User: How does an antibody grip a site where charged and polar groups, costly to pull out of water, lie among hydrophobic side chains? My target is the tRNA-binding domain of Helicobacter pylori methionine--tRNA ligase.

Target: DFKKVEIKVGLIKEAQRIEKSNKLLRLKVDLGENRLRQIISGIALDYEPESLVGQMVCVVANLKPAKLMGEMSEGMILAVRDNDNLALISPTREKIAGSLIS

Starting Fv: VH: QVQLVQSGAEVKKPGASVKVSCKASGYTFTSYIMHWVRQAPGQGLEWMGYIFLFMGFTKYAQNFQDRVTMTRDTSISTAYMELSRLRSDDTAVYYCAREFQEPGGDELDYWGQGTTVTVSS VL: DIVMSQSPSSLSASVGDRVTITCKSSQSLLNSRSGKNYLAWYQQKPGKSPKLLIYWASNRESGVPDRFSGSGSGTDFTLTISSLQPEDFATYYCQQALAYSTFGQGTKLEIK

Predicted complex (target, then binder):
């Protein structure tokens, strides 16, 4: 049985470093839900937080929440890796936060 | 009682692959990053990479980039390292090691017992 | 990648001796935001897994005896054992823990 993964476009509204982690960022992401989701992502070595605010990303939205470094994460930001470089996945055109990706 | 228990010794031929497992207990598995480090006979420690156990993101050392795959199964608190296209100089003890969270860098506070992989024709 | 160089590669010493092992990095290990140097030291006995001794260049891990001390900043670091005990004969590794970890080649400390 294959479990259906729900992937949505998210808009990063806030990004901050987690003081006790060189590797994790705390993101607040708009998925069109009338609230921001907190998502903890392992991209701190690849992105400065300031560069992420306002960026559109692809979010796995139907995962069980997890606690990472004492913080709850309510999703997973999708990324691609090439030659040990990490890049976030974004729509090529501006889309509405919460749009379903298929 | 943090404990990392690794799979048993392996003997492989050149060109084969090996998959080493590391079962964690005594802590919340997905809250941590797992590193893999190897040590060839009579040699020092060589970092291979790490995996975020919740997210599945990986970072690999450059010289393993095209041959190593690190995965996990969160339902059984187990991390895996697979090394493909084995050569005789891949003969080593392979360790899993948990990232120490207090400093927030790559420090490793708990290590598995090691898995000996021997590659010989 | 940050290259780590340890010196010496081996040494012989007697119980009670003071021993100094050095480690140099090709780049600064100082994180200027935190003020911490991301340098760690490990002890490994034959047939055993490594054991973390020191992190942030000078902080002893829990359970590590006072005779182990670390110092240094930037690119130059030192592990000192002030009075060797029989159980201290082992191989010692430094590690840059700032990003994409690398280890020094090790220093084997042997009984004289």
């Amino acid at each position: 049985d294959f479990k259906k993964v729900e992937i949505k476009v998210g808009l990063i509204k806030e990004a901050q470093r987690i003081e006790k982690s060189n590797k994790l960022l705390r993101l607040k992401v708009d998925l069109g839900e009338n609230r921001l989701r907190q998502i903890i992502s392992g991209i701190a070595l690849d992105y400065e937080p300031e560069s992420l605010v306002g960026q559109m990303v692809c979010v796995v939205a139907n995962l069980k929440p997890a606690k990472l470094m004492g913080e709850m994460s309510e999703g997973m930001i999708l990324a691609v890796r090439d030659n040990d470089n990490l890049a976030l996945i974004s729509p090529t055109r501006e889309k509405i936060a919460g749009s379903l990706i298929s | 009682q943090v404990q990392l228990v690794q799979s048993g010794a392996e003997v492989k031929k050149p060109g084969a692959s090996v998959k080493v497992s590391c079962k964690a207990s005594g802590y919340t598995f997905t809250s941590y990053i797992m590193h893999w480090v190897r040590q060839a006979p009579g040699q020092g420690l060589e970092w291979m990479g790490y995996i975020f156990l919740f997210m599945g993101f990986t970072k690999y050392a450059q010289n393993f980039q095209d041959r190593v795959t690190m995965t996990r199964d969160t339902s059984i608190s187990t991390a895996y390292m697979e090394l493909s296209r084995l050569r005789s100089d891949d003969t080593a003890v392979y360790y899993c090691a948990r990232e120490f969270q207090e400093p927030g860098g790559d420090e490793l506070d708990y290590w598995g017992q090691g898995t000996t992989v021997t590659v010989s024709s | 990648d940050i290259v780590m160089s340890q010196s010496p590669s081996s040494l012989s010493a007697s119980v009670g001796d003071r021993v100094t092992i050095t480690c140099k990095s090709s780049q600064s290990l100082l994180n200027s935001r935190s003020g911490k140097n991301y340098l760690a030291w490990y002890q490994q006995k034959p047939g055993k897994s490594p054991k973390l001794l020191i992190y942030w260049a000078s902080n002893r891990e829990s359970g590590v005896p006072d005779r182990f001390s670390g110092s240094g900043s930037g690119t130059d670091f030192t592990l000192t054992i002030s009075s060797l005990q029989p159980e201290d004969f082992a191989t010692y590794y430094c590690q840059q823990a700032l990003a994409y970890s690398t280890f020094g080649q090790g220093t084997k400390l042997e009984i004289k």

Expert: It needs to offer the polar groups partners while fitting closely against the rest. Every structure and binding effect here is a computed prediction, not a measurement. Numbering runs sequentially along each chain.

User: Heavy-chain G104, in CDR-H3, makes a backbone-to-backbone hydrogen bond with target N22. What does G104D do to binding?

Expert: It impairs predicted binding, so the starting Fv remains the working design. The mutant's placement is uncertain, but this loop may need glycine's flexibility or small size.

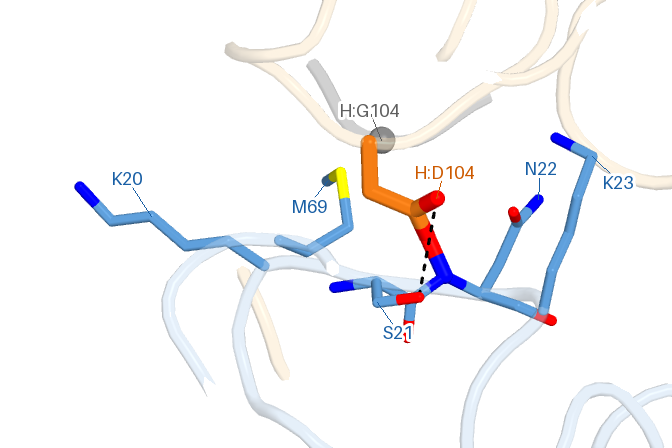
Heavy-chain G104D near target N22 and K23, with the old side chain gray, the new one orange and target residues blue. Each close-up shows one of several predicted models, with close polar atoms joined by dashes; the text counts only contacts that most of the models share.

User: Light-chain A99, in CDR-L3, just grazes target L45. How does A99I affect binding strength?

Expert: Predicted strength increases, and this becomes the working design. Isoleucine rests against L45, probably covering hydrophobic surface that alanine hardly reaches. Heavy-chain K59 also meets L45, and light-chain R33 hydrogen-bonds to target S21 and N22, although heavy-chain G104 and G105 lose their backbone bonds to the target.

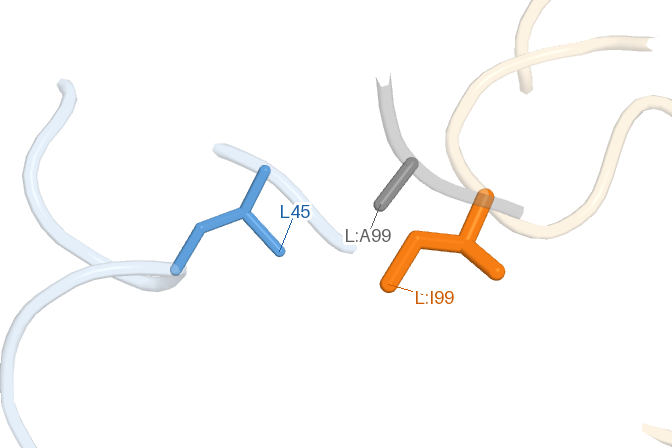
Light-chain A99I beside target L45.

User: The backbone of neighbouring light-chain L98 hydrogen-bonds to target N22. How does L98H affect the favourability of binding?

Expert: It is predicted to stay about the same, so leucine remains. Histidine keeps the backbone bond and adds its own to N22. Desolvating it may cancel that gain, and heavy-chain contacts are both gained and lost.

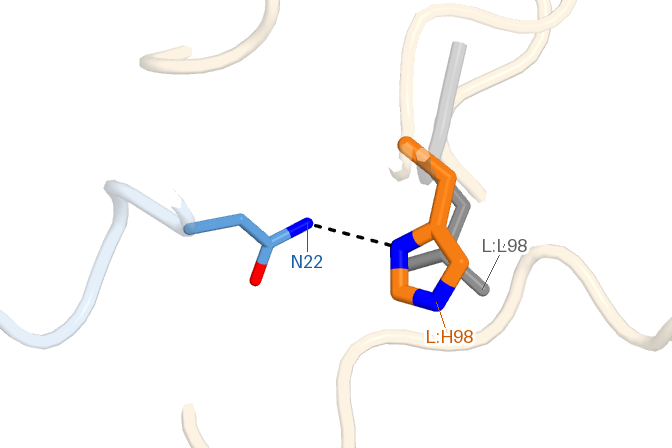
Light-chain L98H beside target N22.

User: Heavy-chain F52, in CDR-H2, lies against target K23, L24 and G42. Explain what F52Y does.

Expert: It greatly impairs predicted binding and is dropped. No reliable pose emerges. The added hydroxyl may find neither room nor a hydrogen-bond partner.

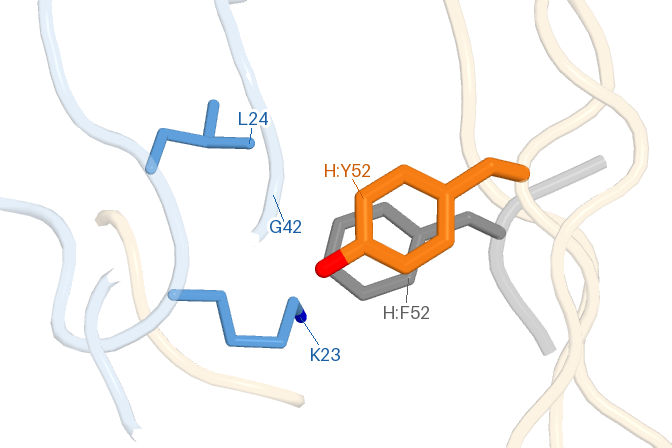
Heavy-chain F52Y with target K23, L24 and G42.

User: In the same loop, heavy-chain F57 touches target G42, I43, A79 and L86. What is the impact of F57L?

Expert: Computed binding strength increases, and the replacement joins the working design. Leucine keeps only G42 and L86, while heavy-chain K59 leaves target L45 and gains a salt bridge with target D84. Heavy-chain G104 regains its bond to target N22. A smaller hydrophobic group may let these polar pairs settle into place.

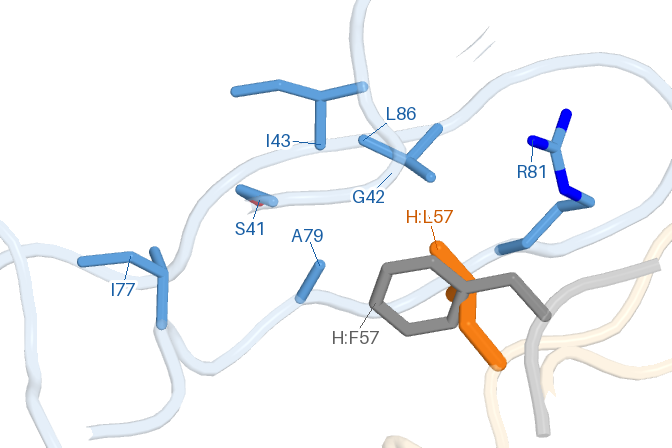
Heavy-chain F57L among target G42, I43, A79 and L86.

User: Heavy-chain E99, in CDR-H3, forms a salt bridge with target K23. How does favourability respond to E99D?

Expert: It goes down sharply in the prediction, so glutamate stays. The binding geometry is unresolved. Aspartate keeps the charge but is a methylene shorter, which suggests that reach matters.

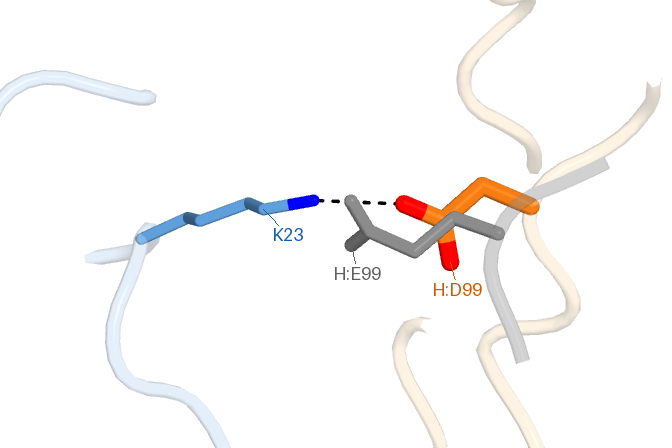
Heavy-chain E99D beside target K23.

User: Heavy-chain M55, in CDR-H2, contacts target S41 and M76. What does M55W do?

Expert: It impairs modelled binding and is not kept. Tryptophan retains those contacts and adds target L24, I40, G42 and L68, while heavy-chain L57 loses G42. The rigid ring may crowd its neighbours, touching more while fitting less well.

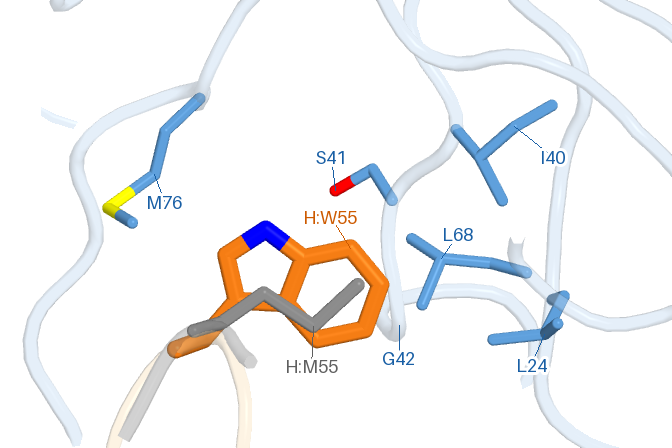
Heavy-chain M55W among target L24, I40, S41, G42, L68 and M76.

User: Identify the impact of heavy-chain F52S, where the ring meets target K23, L24 and G42.

Expert: Predicted strength decreases steeply, and phenylalanine stays. The mutant cannot be placed with confidence. Small, polar serine probably leaves the ring's space empty.

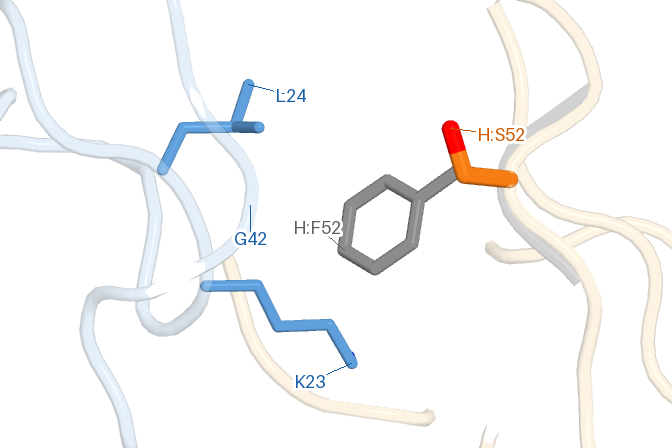
Heavy-chain F52S, laid onto the working design's pose, with target K23, L24 and G42.

User: How does heavy-chain F52R, facing those same residues, affect favourability?

Expert: Computed favourability falls a long way, so it is set aside. There is no trustworthy pose, but arginine would plausibly bring positive charge too near target K23.

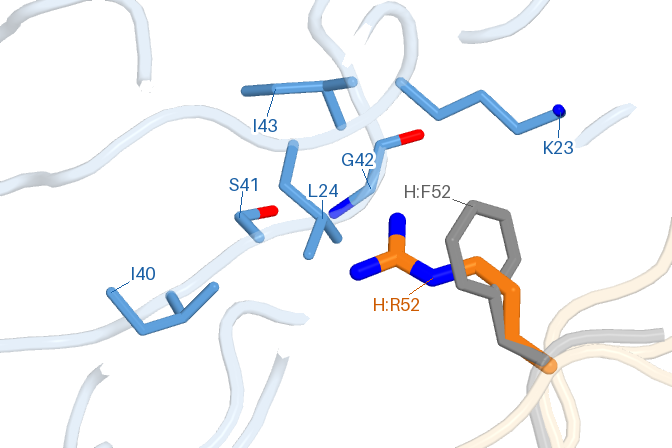
Heavy-chain F52R, laid onto the working design's pose, near target K23, L24 and G42.

User: What does heavy-chain F52T do at that spot?

Expert: It severely impairs predicted binding and is discarded. Its placement is also uncertain. Threonine's short branch seems a poor substitute for a broad, flat ring.

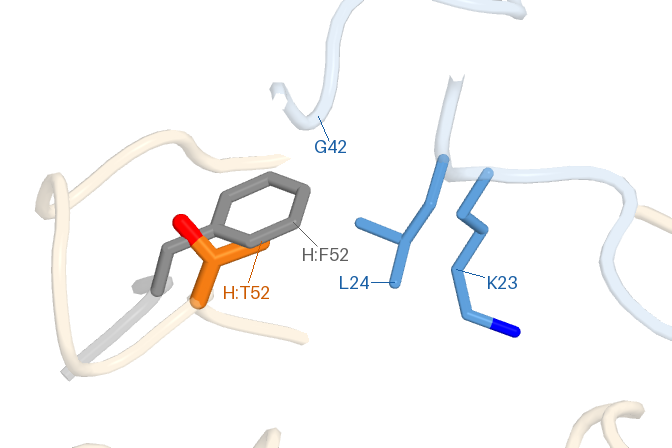
Heavy-chain F52T with target K23, L24 and G42.

User: And what is the impact of heavy-chain F52L there?

Expert: Expected strength decreases greatly, leaving the working design unchanged. Leucine only brushes target L24 and G42 and no longer meets K23. Hydrophobicity alone appears insufficient without phenylalanine's shape.

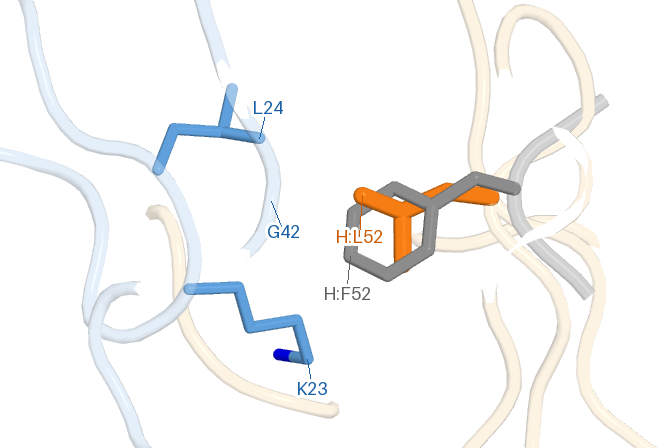
Heavy-chain F52L with target K23, L24 and G42.

User: Heavy-chain D106, in CDR-H3, also forms a salt bridge with target K23. How does D106L affect favourability?

Expert: It is predicted to drop sharply, so aspartate remains. No dependable pose is available, but leucine cannot pair with a charge and probably leaves the lysine poorly compensated.

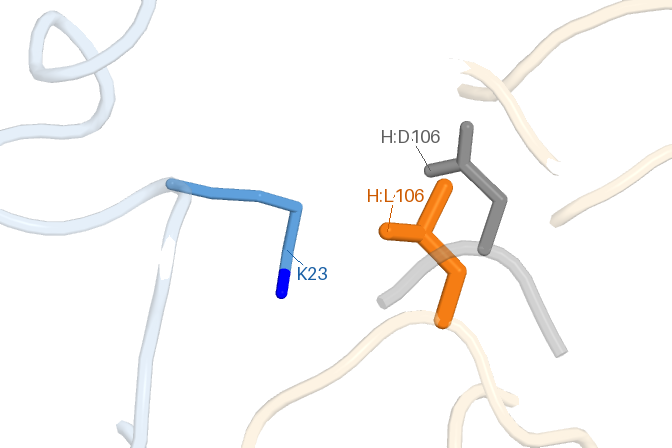
Heavy-chain D106L beside target K23.

User: Heavy-chain T58, in CDR-H2, hydrogen-bonds through its backbone to target R81. Explain what T58L does.

Expert: It impairs predicted binding and is left out. The backbone bond survives, yet heavy-chain I33 loses target K23, heavy-chain M55 loses target S41, and light-chain I99 loses target L45. Threonine may help hold the loop in a shape that seats the wider interface.

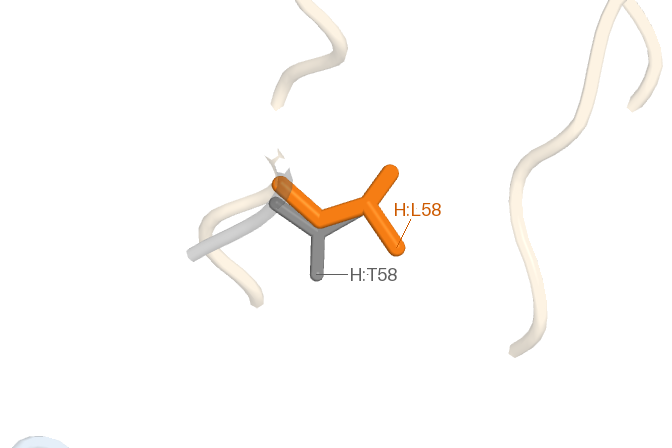
Heavy-chain T58L, with no target residue near enough to draw.

User: Light-chain S34, in CDR-L1, has no consistent target contact. How does S34N affect binding strength?

Expert: Predicted strength increases, and the working design takes it on. Asparagine has no consistent target contact either, so the contacts do not explain the gain.

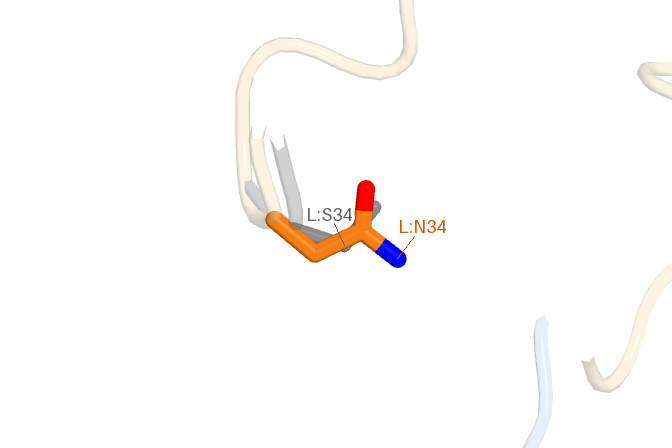
Light-chain S34N, with no target residue near enough to draw.

User: Heavy-chain Q101, in CDR-H3, rests against target M69. What happens to favourability with Q101R?

Expert: It goes down greatly in the model, and glutamine stays. Arginine still touches M69, so the contacts leave the cause unclear. A charge beside that hydrophobic side chain may be costly.

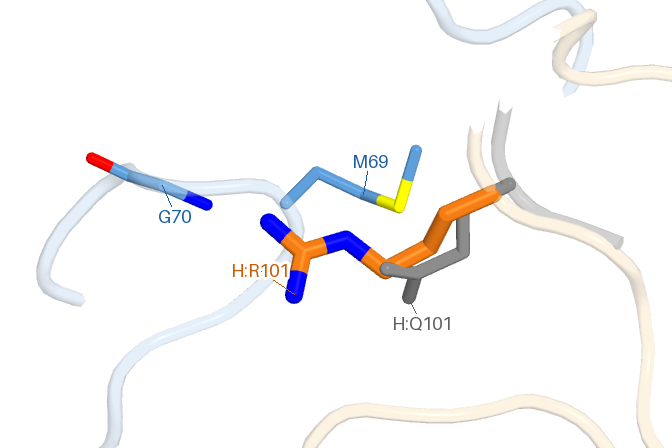
Heavy-chain Q101R near target M69 and G70.

User: Heavy-chain F54, in CDR-H2, sits against target A66 and L68. What does F54P do?

Expert: It strongly impairs predicted binding and is not adopted. The pose is uncertain. Proline removes the aromatic surface and constrains the backbone, and either could be responsible.

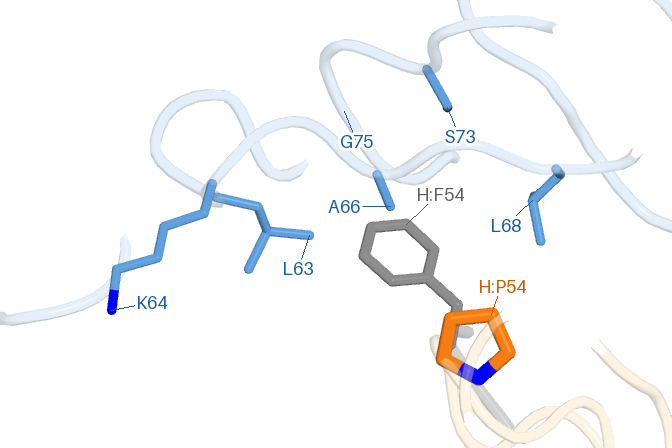
Heavy-chain F54P near target A66 and L68.

User: Heavy-chain M55 now touches target S41 and L68. Identify the impact of M55K.

Expert: Computed strength decreases sharply, so methionine remains. No convincing pose emerges. Lysine is similarly flexible, but would probably bury a charge in largely nonpolar surroundings.

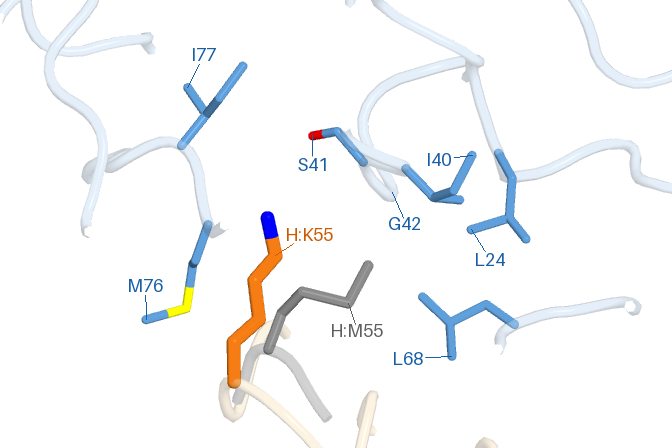
Heavy-chain M55K near target S41, L68 and M76.

User: Heavy-chain S31, in CDR-H1, hydrogen-bonds to the backbone of target K67. How does S31K affect favourability?

Expert: Predicted favourability drops steeply, and serine stays. The geometry is unsettled, but lysine is probably too long to reproduce that bond and may be repelled by K67.

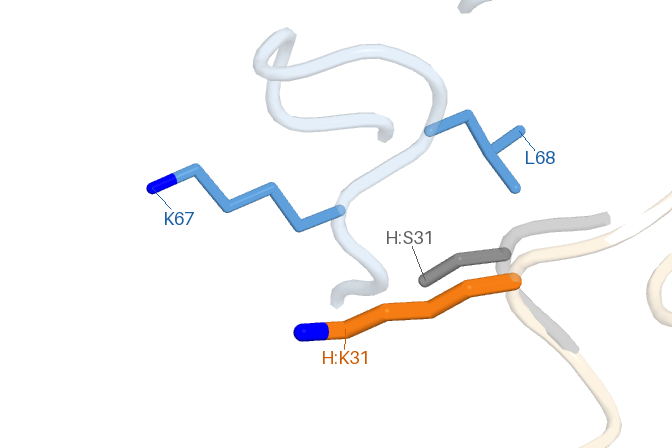
Heavy-chain S31K near target K67 and L68.

User: Which design ranks best overall?

Expert: The one combining heavy-chain F57L with light-chain S34N and A99I. It is predicted to bind far better than the starting Fv, with moderate confidence in the modelled interface.

Its sequence: VH: QVQLVQSGAEVKKPGASVKVSCKASGYTFTSYIMHWVRQAPGQGLEWMGYIFLFMGLTKYAQNFQDRVTMTRDTSISTAYMELSRLRSDDTAVYYCAREFQEPGGDELDYWGQGTTVTVSS VL: DIVMSQSPSSLSASVGDRVTITCKSSQSLLNSRNGKNYLAWYQQKPGKSPKLLIYWASNRESGVPDRFSGSGSGTDFTLTISSLQPEDFATYYCQQALIYSTFGQGTKLEIK

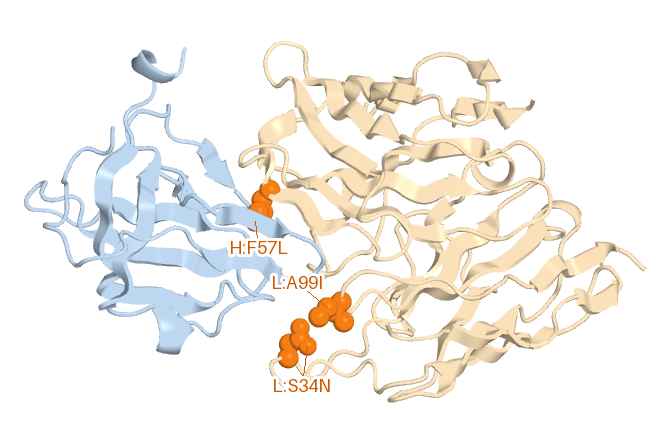
The final complex, with the target pale blue, the binder pale orange and side chains that differ from the start as orange spheres.

User: What does this target want from a binder?

Expert: The predictions favour surrounding target K23 with the carboxylates of heavy-chain E99 and D106, including glutamate's full reach at 99, and the plain aromatic ring of heavy-chain F52. Around target L68 and M69, they favour aromatic F54, flexible, nonpolar M55 and neutral Q101 on the heavy chain. Heavy-chain S31 and G104 are best left small for bonding to the target backbone, and heavy-chain T58 is preferred to leucine.

Hydrophobic size needs tuning locally: leucine is favoured over phenylalanine at heavy-chain 57, against target G42 and L86, and isoleucine over alanine at light-chain 99, against target L45. Asparagine is favoured at light-chain 34 for reasons that remain unclear. The predictions argue against shortening or removing the acids around target K23, replacing heavy-chain F52, putting proline at heavy-chain 54 or tryptophan at 55, and adding positive charge at heavy-chain 31, 55 or 101.